Student: The target is a four helix bundle protein from Bacteroidota: MDFNQLFRDRTKNFSISIIKSLSSLPYSDALSIIRKQIIRSSTSVAANYRAVARARSEKERFAKICIVVEEIDETQLWLEIIEELGYLSPENILNLKSECEELVKVMTTYKFKLSQNKTE

The starting minibinder is: PSREELVRNLIVEVLQNEKDKNLQLADKIDAVIDSGKAPSDQAVQELREEKDNALEAASFKQELIDGVQ

Folding the sequences together gives this model.
């Protein structure tokens, strides 16, 4: 499977998993704020990774991967907050955190490799 | 409306706002290109690529909206 296609699918599926998990939770003002923030950041990961995959220059690709890393880091923060507040079952939050951590590692490594070759 | 419906409507609203930001960016890019103020053909090409990215992001957000409803 192509690396770009693999992570287009994984980032999309990750954002869907977050949306589904937060859809199961009841309404509250505090949760409404957290829900808005993590949905924004996680779907931004997926959207900007598509821009990484479609980039026509290494300059553009590096600019977009920087955004992906920032947004996945923010998504990780929101998952840590969700866990600390106890909003999701231990199994659900562990699964989301595990996938998020893998994405952080992959995207950070990709950014580093692109920083070695960011010409054009 | 039920609590489930309220939560669903909130999620759709968040996604719709993000979609609209992408569409607004695409419109702003068109305005720059149409004004003739881009400094080179390469700059115009970079703007067209960014517009394509914005439109793809908007389409992706619509796909998510459809899946929630």
């Amino acid at each position: 499977m192509d690396f770009n296609q693999l992570f287009r699918d994984r980032t999309k599926n990750f954002s869907i998993s977050i949306i589904k998990s937060l859809s199961s939770l009841p309404y509250s003002d505090a949760l409404s704020i957290i829900r808005k923030q993590i949905i924004r950041s996680s779907t931004s990961v997926a959207a900007n990774y598509r821009a990484v995959a479609r980039a026509r220059s290494e300059k553009e690709r590096f600019a977009k991967i920087c955004i992906v890393v920032e947004e996945i880091d923010e998504t990780q923060l929101w998952l840590e907050i969700i866990e600390e507040l106890g909003y999701l079952s231990p199994e659900n939050i562990l699964n989301l955190k595990s996938e998020c951590e893998e994405l952080v590692k992959v995207m950070t490594t990709y950014k580093f490799k692109l920083s070695q070759n960011k010409t054009e | 409306p039920s609590r489930e419906e309220l939560v669903r409507n909130l999620i759709v609203e968040v996604l719709q706002n993000e979609k609209d930001k992408n569409l607004q960016l695409a419109d702003k890019i068109d305005a720059v290109i149409d004004s003739g103020k881009a400094p080179s053909d390469q700059a115009v090409q970079e703007l067209r690529e960014e517009k394509d990215n914005a439109l793809e992001a908007a389409s992706f957000k619509q796909e998510l909206i459809d899946g929630v409803q």

Tutor: Every structure and binding outcome here comes from prediction rather than measurement.

Student: Consider L15W with N53E in the binder. Does the pair raise, lower, or preserve binding?

Tutor: Lowers it, by prediction. Originally, binder L15 touches target I39, while binder N53 hydrogen-bonds to target R54 and E60. Glutamate might repel E60, but the mutant has no reliable placement, so neither replacement can be singled out. The starting design remains our template, the best so far.

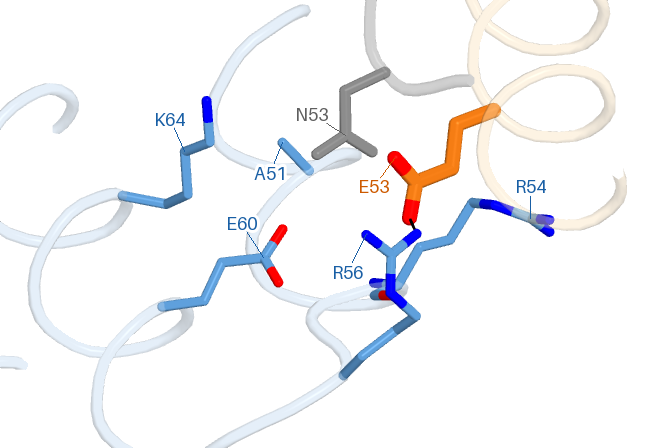
N53E near target R54 and E60, with the old side chain gray, the new one orange and target residues blue. Only one of the repeated predictions is pictured each time, with dashes for its possible hydrogen bonds; the discussion ignores those that don't recur across predictions.

Student: Evaluate V7Q: better binder, worse binder, or equivalent?

Tutor: A worse predicted binder. V7, in the binder's first helix, nestles against target S23, Y27 and R35. The longer, polar glutamine probably suits that spot poorly, although its modelled position is too uncertain to tell.

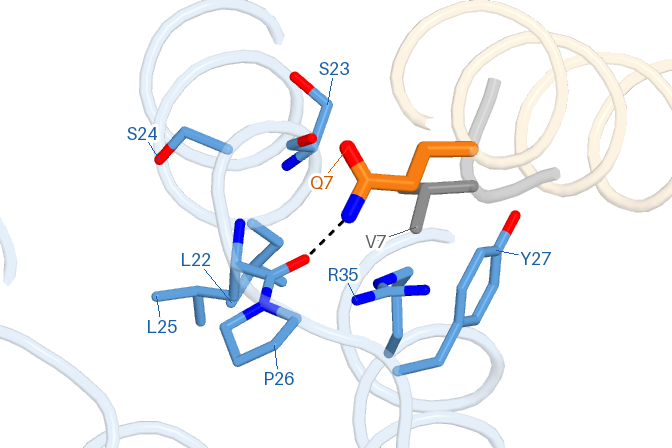
V7Q near target S23, Y27 and R35.

Student: I'm tempted to drop K61Y. Would I miss a better binder?

Tutor: Yes, keep it; predicted binding is far better. On the binder's second helix, lysine touches target T43, whereas tyrosine also reaches A47. The ring plausibly covers these small residues better, and it removes a positive charge facing an arginine-rich surface. Binder V14 and F60 also gain contacts, though L15 loses one. This becomes the template.

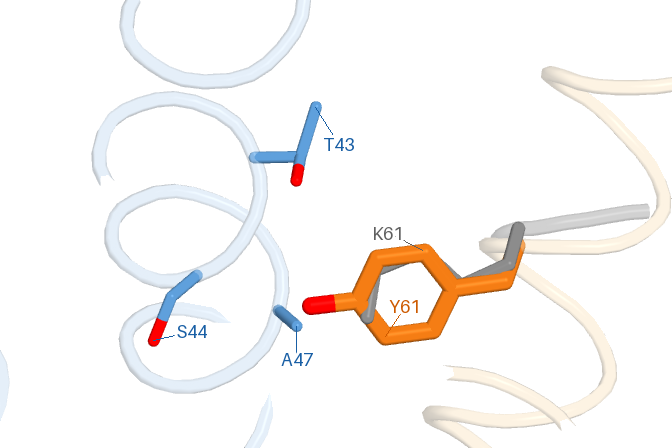
K61Y near target T43, S44 and A47.

Student: Consider V7I with N53D. Is binding raised, lowered, or preserved?

Tutor: Lowered, in the prediction. Isoleucine keeps target R35 but loses S23 and Y27. Aspartate gives up the hydrogen bonds to target R54 and E60, and puts a negative charge beside the latter. Either could be responsible.

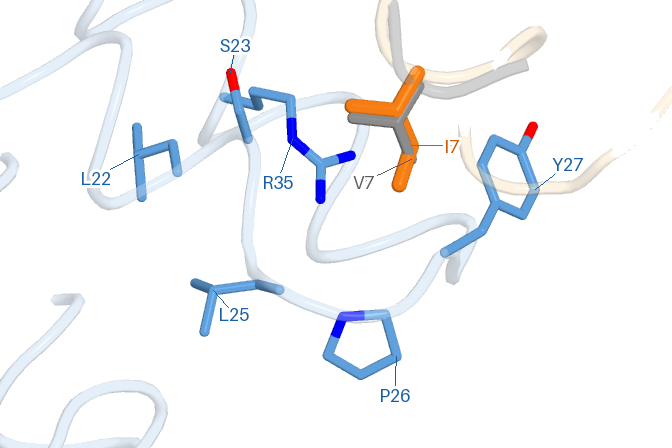
V7I beside target S23, Y27 and R35.

Student: Evaluate E56D with F60D: better, worse, or equivalent?

Tutor: Predicted to be far worse, with no dependable bound arrangement. Binder E56 only grazes target R54 in this template, but binder F60 lies across target K12, T43, A46, A47 and R50. Losing that ring is the likelier cause, though the pair cannot prove it.

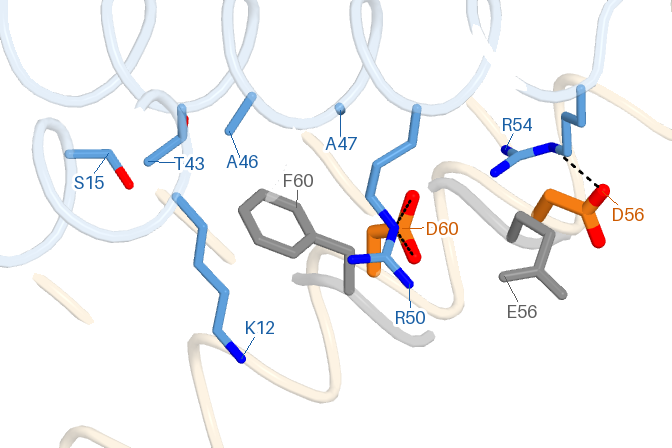
F60D and E56D near target A46, A47, R50 and R54.

Student: Would dropping R3E with E49N mean missing a better binder?

Tutor: Yes, the pair is predicted to bind better. Binder R3 has no stable contact, while glutamate there meets target Y27. Asparagine at binder position 49 stays against target R56, adds a hydrogen bond to it, and removes a negative charge near target E60. Either may help, and both enter the template.

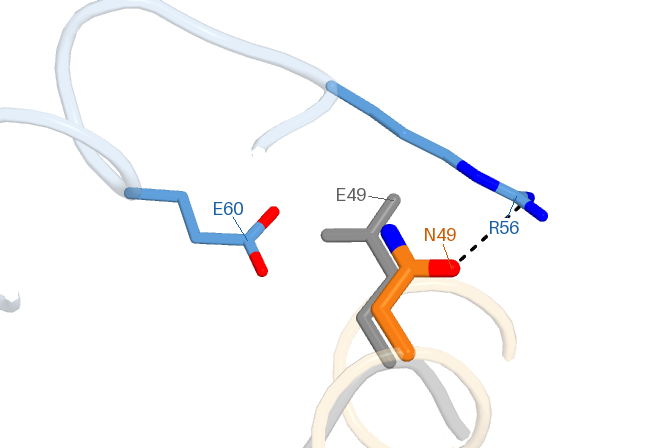
E49N near target R56 and E60.

Student: Consider L10D. Does it raise, lower, or preserve binding?

Tutor: Raises it, as modelled. Leucine rests against target S32, R35 and K36. Aspartate hydrogen-bonds to that serine and forms salt bridges with both basic residues, while binder E13 gains a bridge to target K36. This patch apparently prefers a complementary charge to a hydrophobic cover. L10D joins the template.

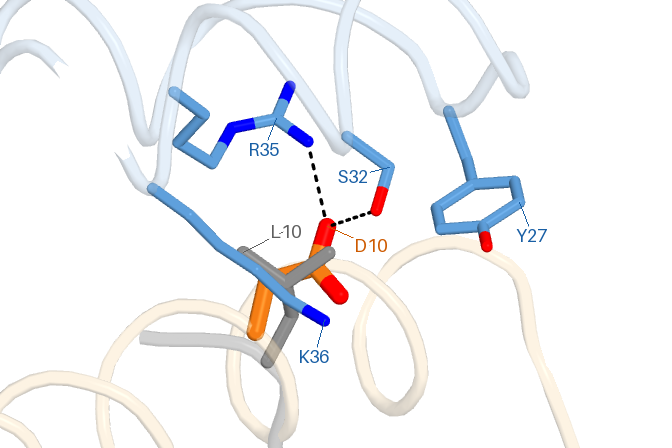
L10D near target S32, R35 and K36.

Student: Evaluate V12I with N53D: better, worse, or equivalent?

Tutor: Equivalent by prediction, so the template stands. Neither side chain at binder position 12 engages the target steadily. Aspartate trades asparagine's hydrogen bonds for salt bridges to target R54 and R56, perhaps offset by repulsion from E60. This hints that V7I causes the earlier decline, although the templates differ.

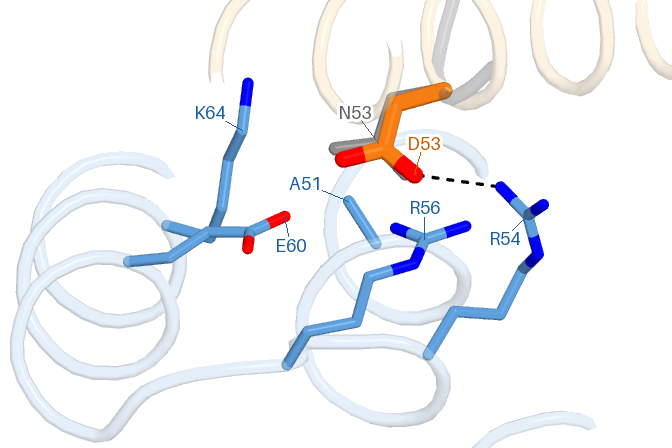
N53D near target R54, R56 and E60.

Student: I'm tempted to skip V7I with D10W. Would I lose a better binder?

Tutor: No, predicted binding falls steeply. Isoleucine again loses target S23 and Y27. Tryptophan leans on Y27, abandoning aspartate's bonds to target S32, R35 and K36, and binder E13 loses its bridge too. The missing charge pairing probably matters, but both replacements may contribute.

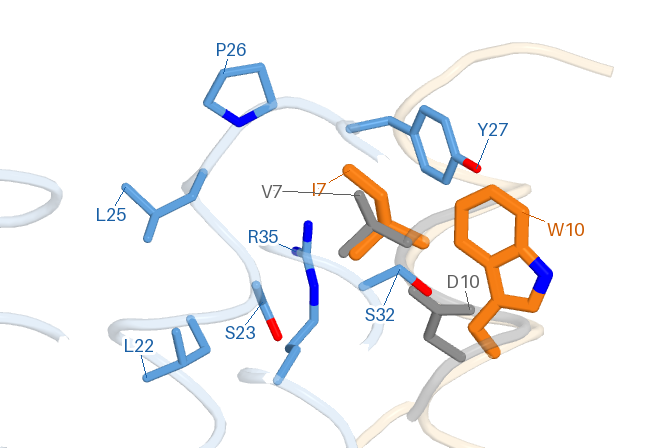
V7I and D10W near target Y27, S32 and R35.

Student: Consider L64I. Does binding rise, fall, or hold?

Tutor: It is predicted to hold. Leucine sits against target I16 and T43, while isoleucine only brushes K12, I16 and I19. Looser packing seems tolerable here, but the template keeps leucine.

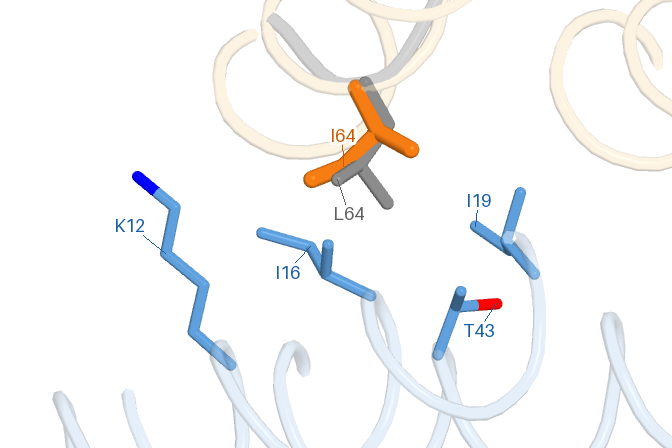
L64I near target K12, I16, I19 and T43.

Student: Evaluate N49Y: better, worse, or equivalent?

Tutor: Equivalent, as computed. Tyrosine leaves target R56, hydrogen-bonds to the backbone of target A51, and touches R54, A55, E60 and K64. Meanwhile binder D52 loses its bridge to target R56. Gains and losses may cancel, and asparagine stays.

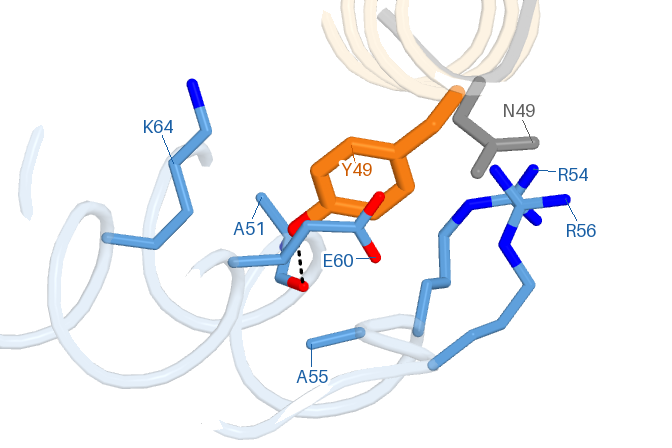
N49Y near target A51, R54, R56 and E60.

Student: If I drop E3F, do I miss a better binder?

Tutor: No, expected binding is about the same. Glutamate touches target loop residues P26 and Y27 and hydrogen-bonds to the latter's backbone. Phenylalanine retains only contact with Y27, so that bond appears replaceable.

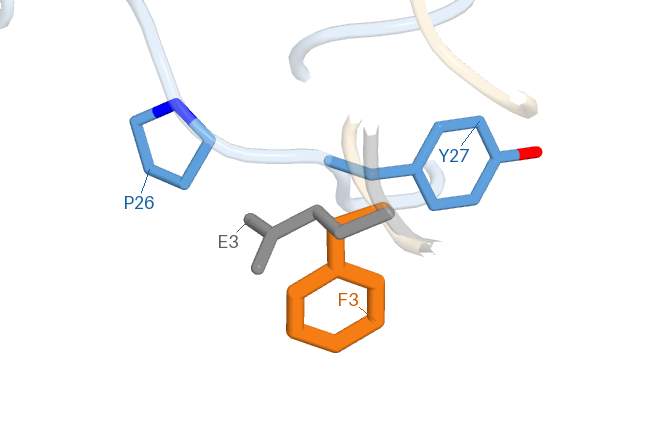
E3F beside target P26 and Y27.

Student: Consider D52W. Does it raise, lower, or preserve binding?

Tutor: Preserves it, in the prediction. Aspartate forms salt bridges with target R54 and R56, whereas tryptophan just skims R54. These bridges may add little overall, as often happens when water competes for surface charges.

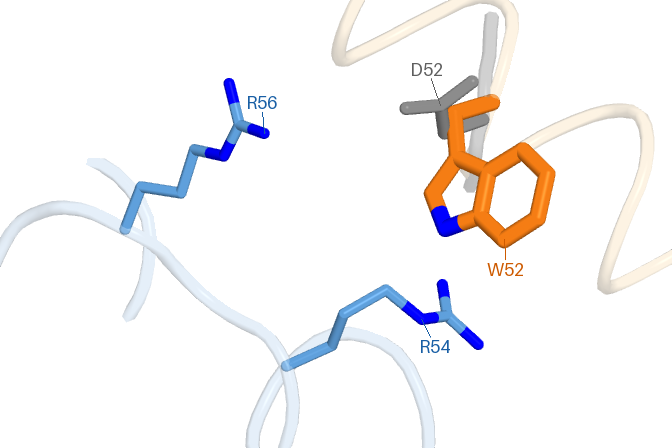
D52W near target R54 and R56.

Student: Evaluate L6I with I11F: better, worse, or equivalent?

Tutor: A worse predicted binder. Binder position 6 touches target Y27 either way. Phenylalanine keeps isoleucine's contacts with target I19, S23, R35 and I39 and adds L22, while binder E3 loses target P26. The ring might crowd the site, but the contacts do not clearly explain the decline.

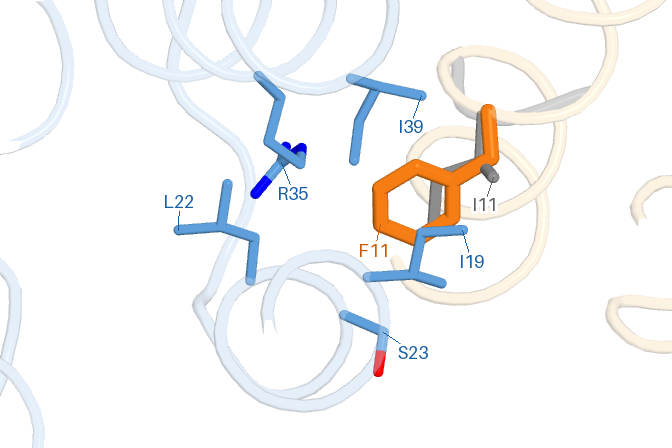
I11F among target I19, L22, S23, R35 and I39.

Student: I'm tempted to leave out D10Y with E56Y. Would I miss a better binder?

Tutor: No, leave it out; modelled binding is far worse. Binder Y10 retains only contact with target K36, without aspartate's bonds. Binder E56, which bridges to target R8 and R50 in this template, becomes a ring against R50 and R54. Removing two acids from a basic surface plausibly explains the drop, though their shares are unknown.

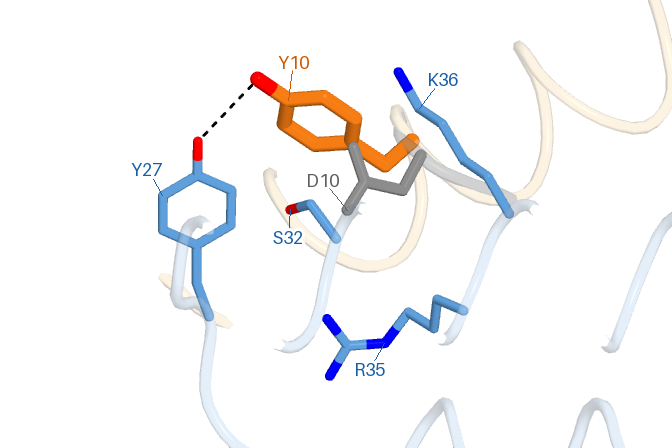
D10Y near target S32, R35 and K36.

Student: Consider L6M. Is binding raised, lowered, or preserved?

Tutor: Preserved, by prediction. Both hydrophobic side chains lie against target Y27, apparently doing the same job. Binder E56 loses its bridge to target R8 without evident cost.

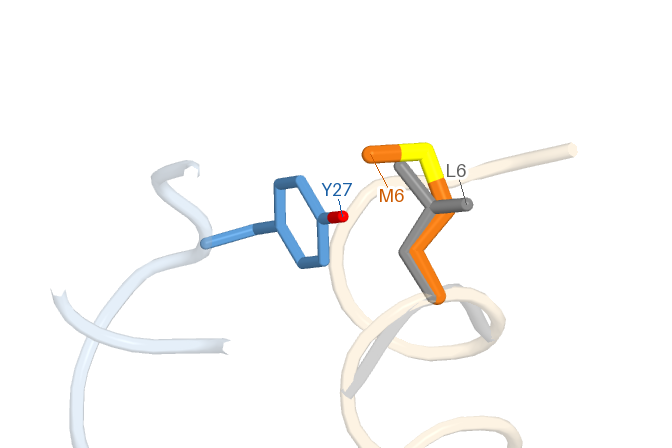
L6M beside target Y27.

Student: Evaluate L6A with D10L: better, worse, or equivalent?

Tutor: Worse, as modelled. Alanine no longer reaches target Y27. Leucine still touches target S32, R35 and K36, but cannot supply aspartate's bonds. This agrees with L10D alone, leaving the effect of L6A unresolved.

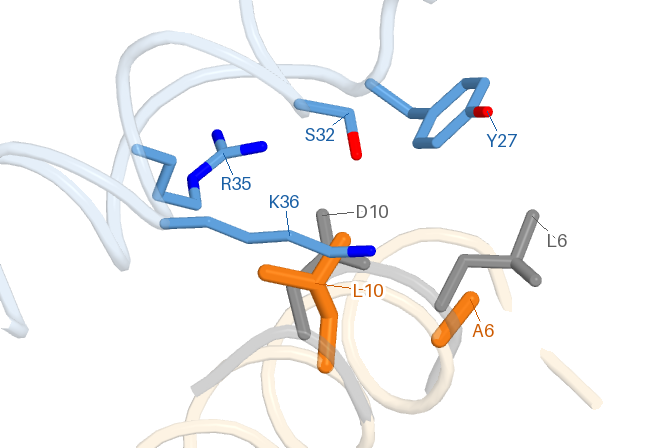
D10L and L6A near target Y27, S32, R35 and K36.

Student: Would dropping E50K cost me a better binder?

Tutor: No, predicted binding is much the same. Glutamate pairs with target K64 but sits near the like charge of target E60. Lysine has no lasting contact, so an attraction and a repulsion may disappear together.

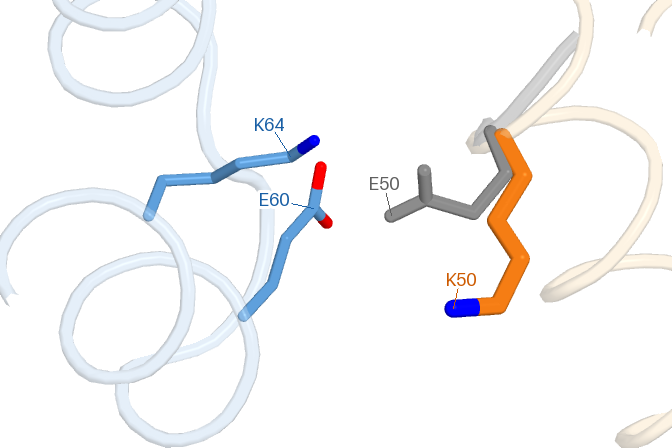
E50K near target E60 and K64.

Student: Consider E63N. Does it raise, lower, or preserve binding?

Tutor: Preserves it, as computed. Glutamate's salt bridge to target K12 disappears and asparagine finds no regular partner, suggesting that this bridge is dispensable.

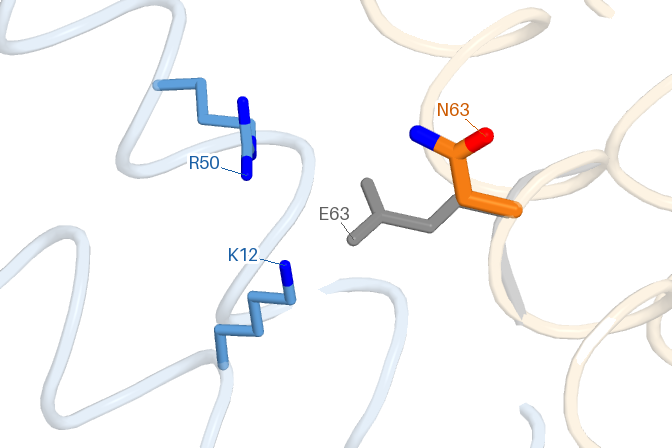
E63N near target K12 and R50.

Student: Which design ranks best overall?

Tutor: The template carrying R3E, L10D, E49N and K61Y. It is predicted to bind far better than the start, with a confidently modelled interface: PSEEELVRNDIVEVLQNEKDKNLQLADKIDAVIDSGKAPSDQAVQELRNEKDNALEAASFYQELIDGVQ

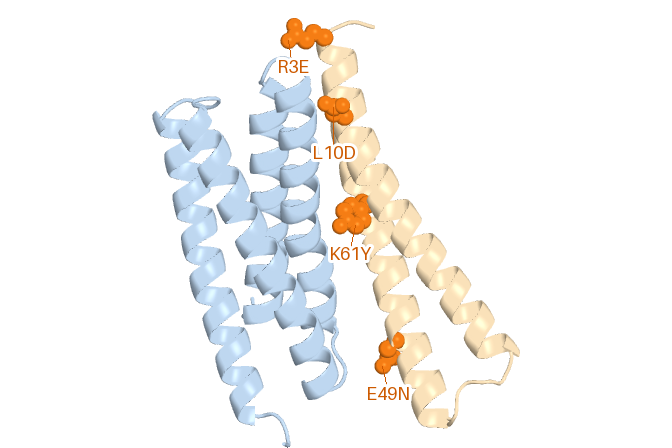
The whole final complex, with the target pale blue, the binder pale orange and side chains that differ from the start as orange spheres.

Student: What does this target want from a binder?

Tutor: The predictions favor aromatic packing over its small residues and a well-placed negative charge. The clearest cases are tyrosine at binder position 61, against target T43 and A47, and aspartate at binder position 10, facing target S32, R35 and K36. Binder position 7 favors a compact valine over glutamine.

From paired replacements, and so less certainly, they favor keeping the binder's aromatic F60, aliphatic I11 and acidic E56, and combining E3 with a neutral residue at 49. Binder positions 3, 6, 49, 50, 52, 63 and 64 each tolerate a single replacement, so a contact, even a salt bridge, need not be essential.

The predictions argue against leucine or large rings at binder position 10, and for caution about enlarging V7 or I11 or replacing F60 with a small acid.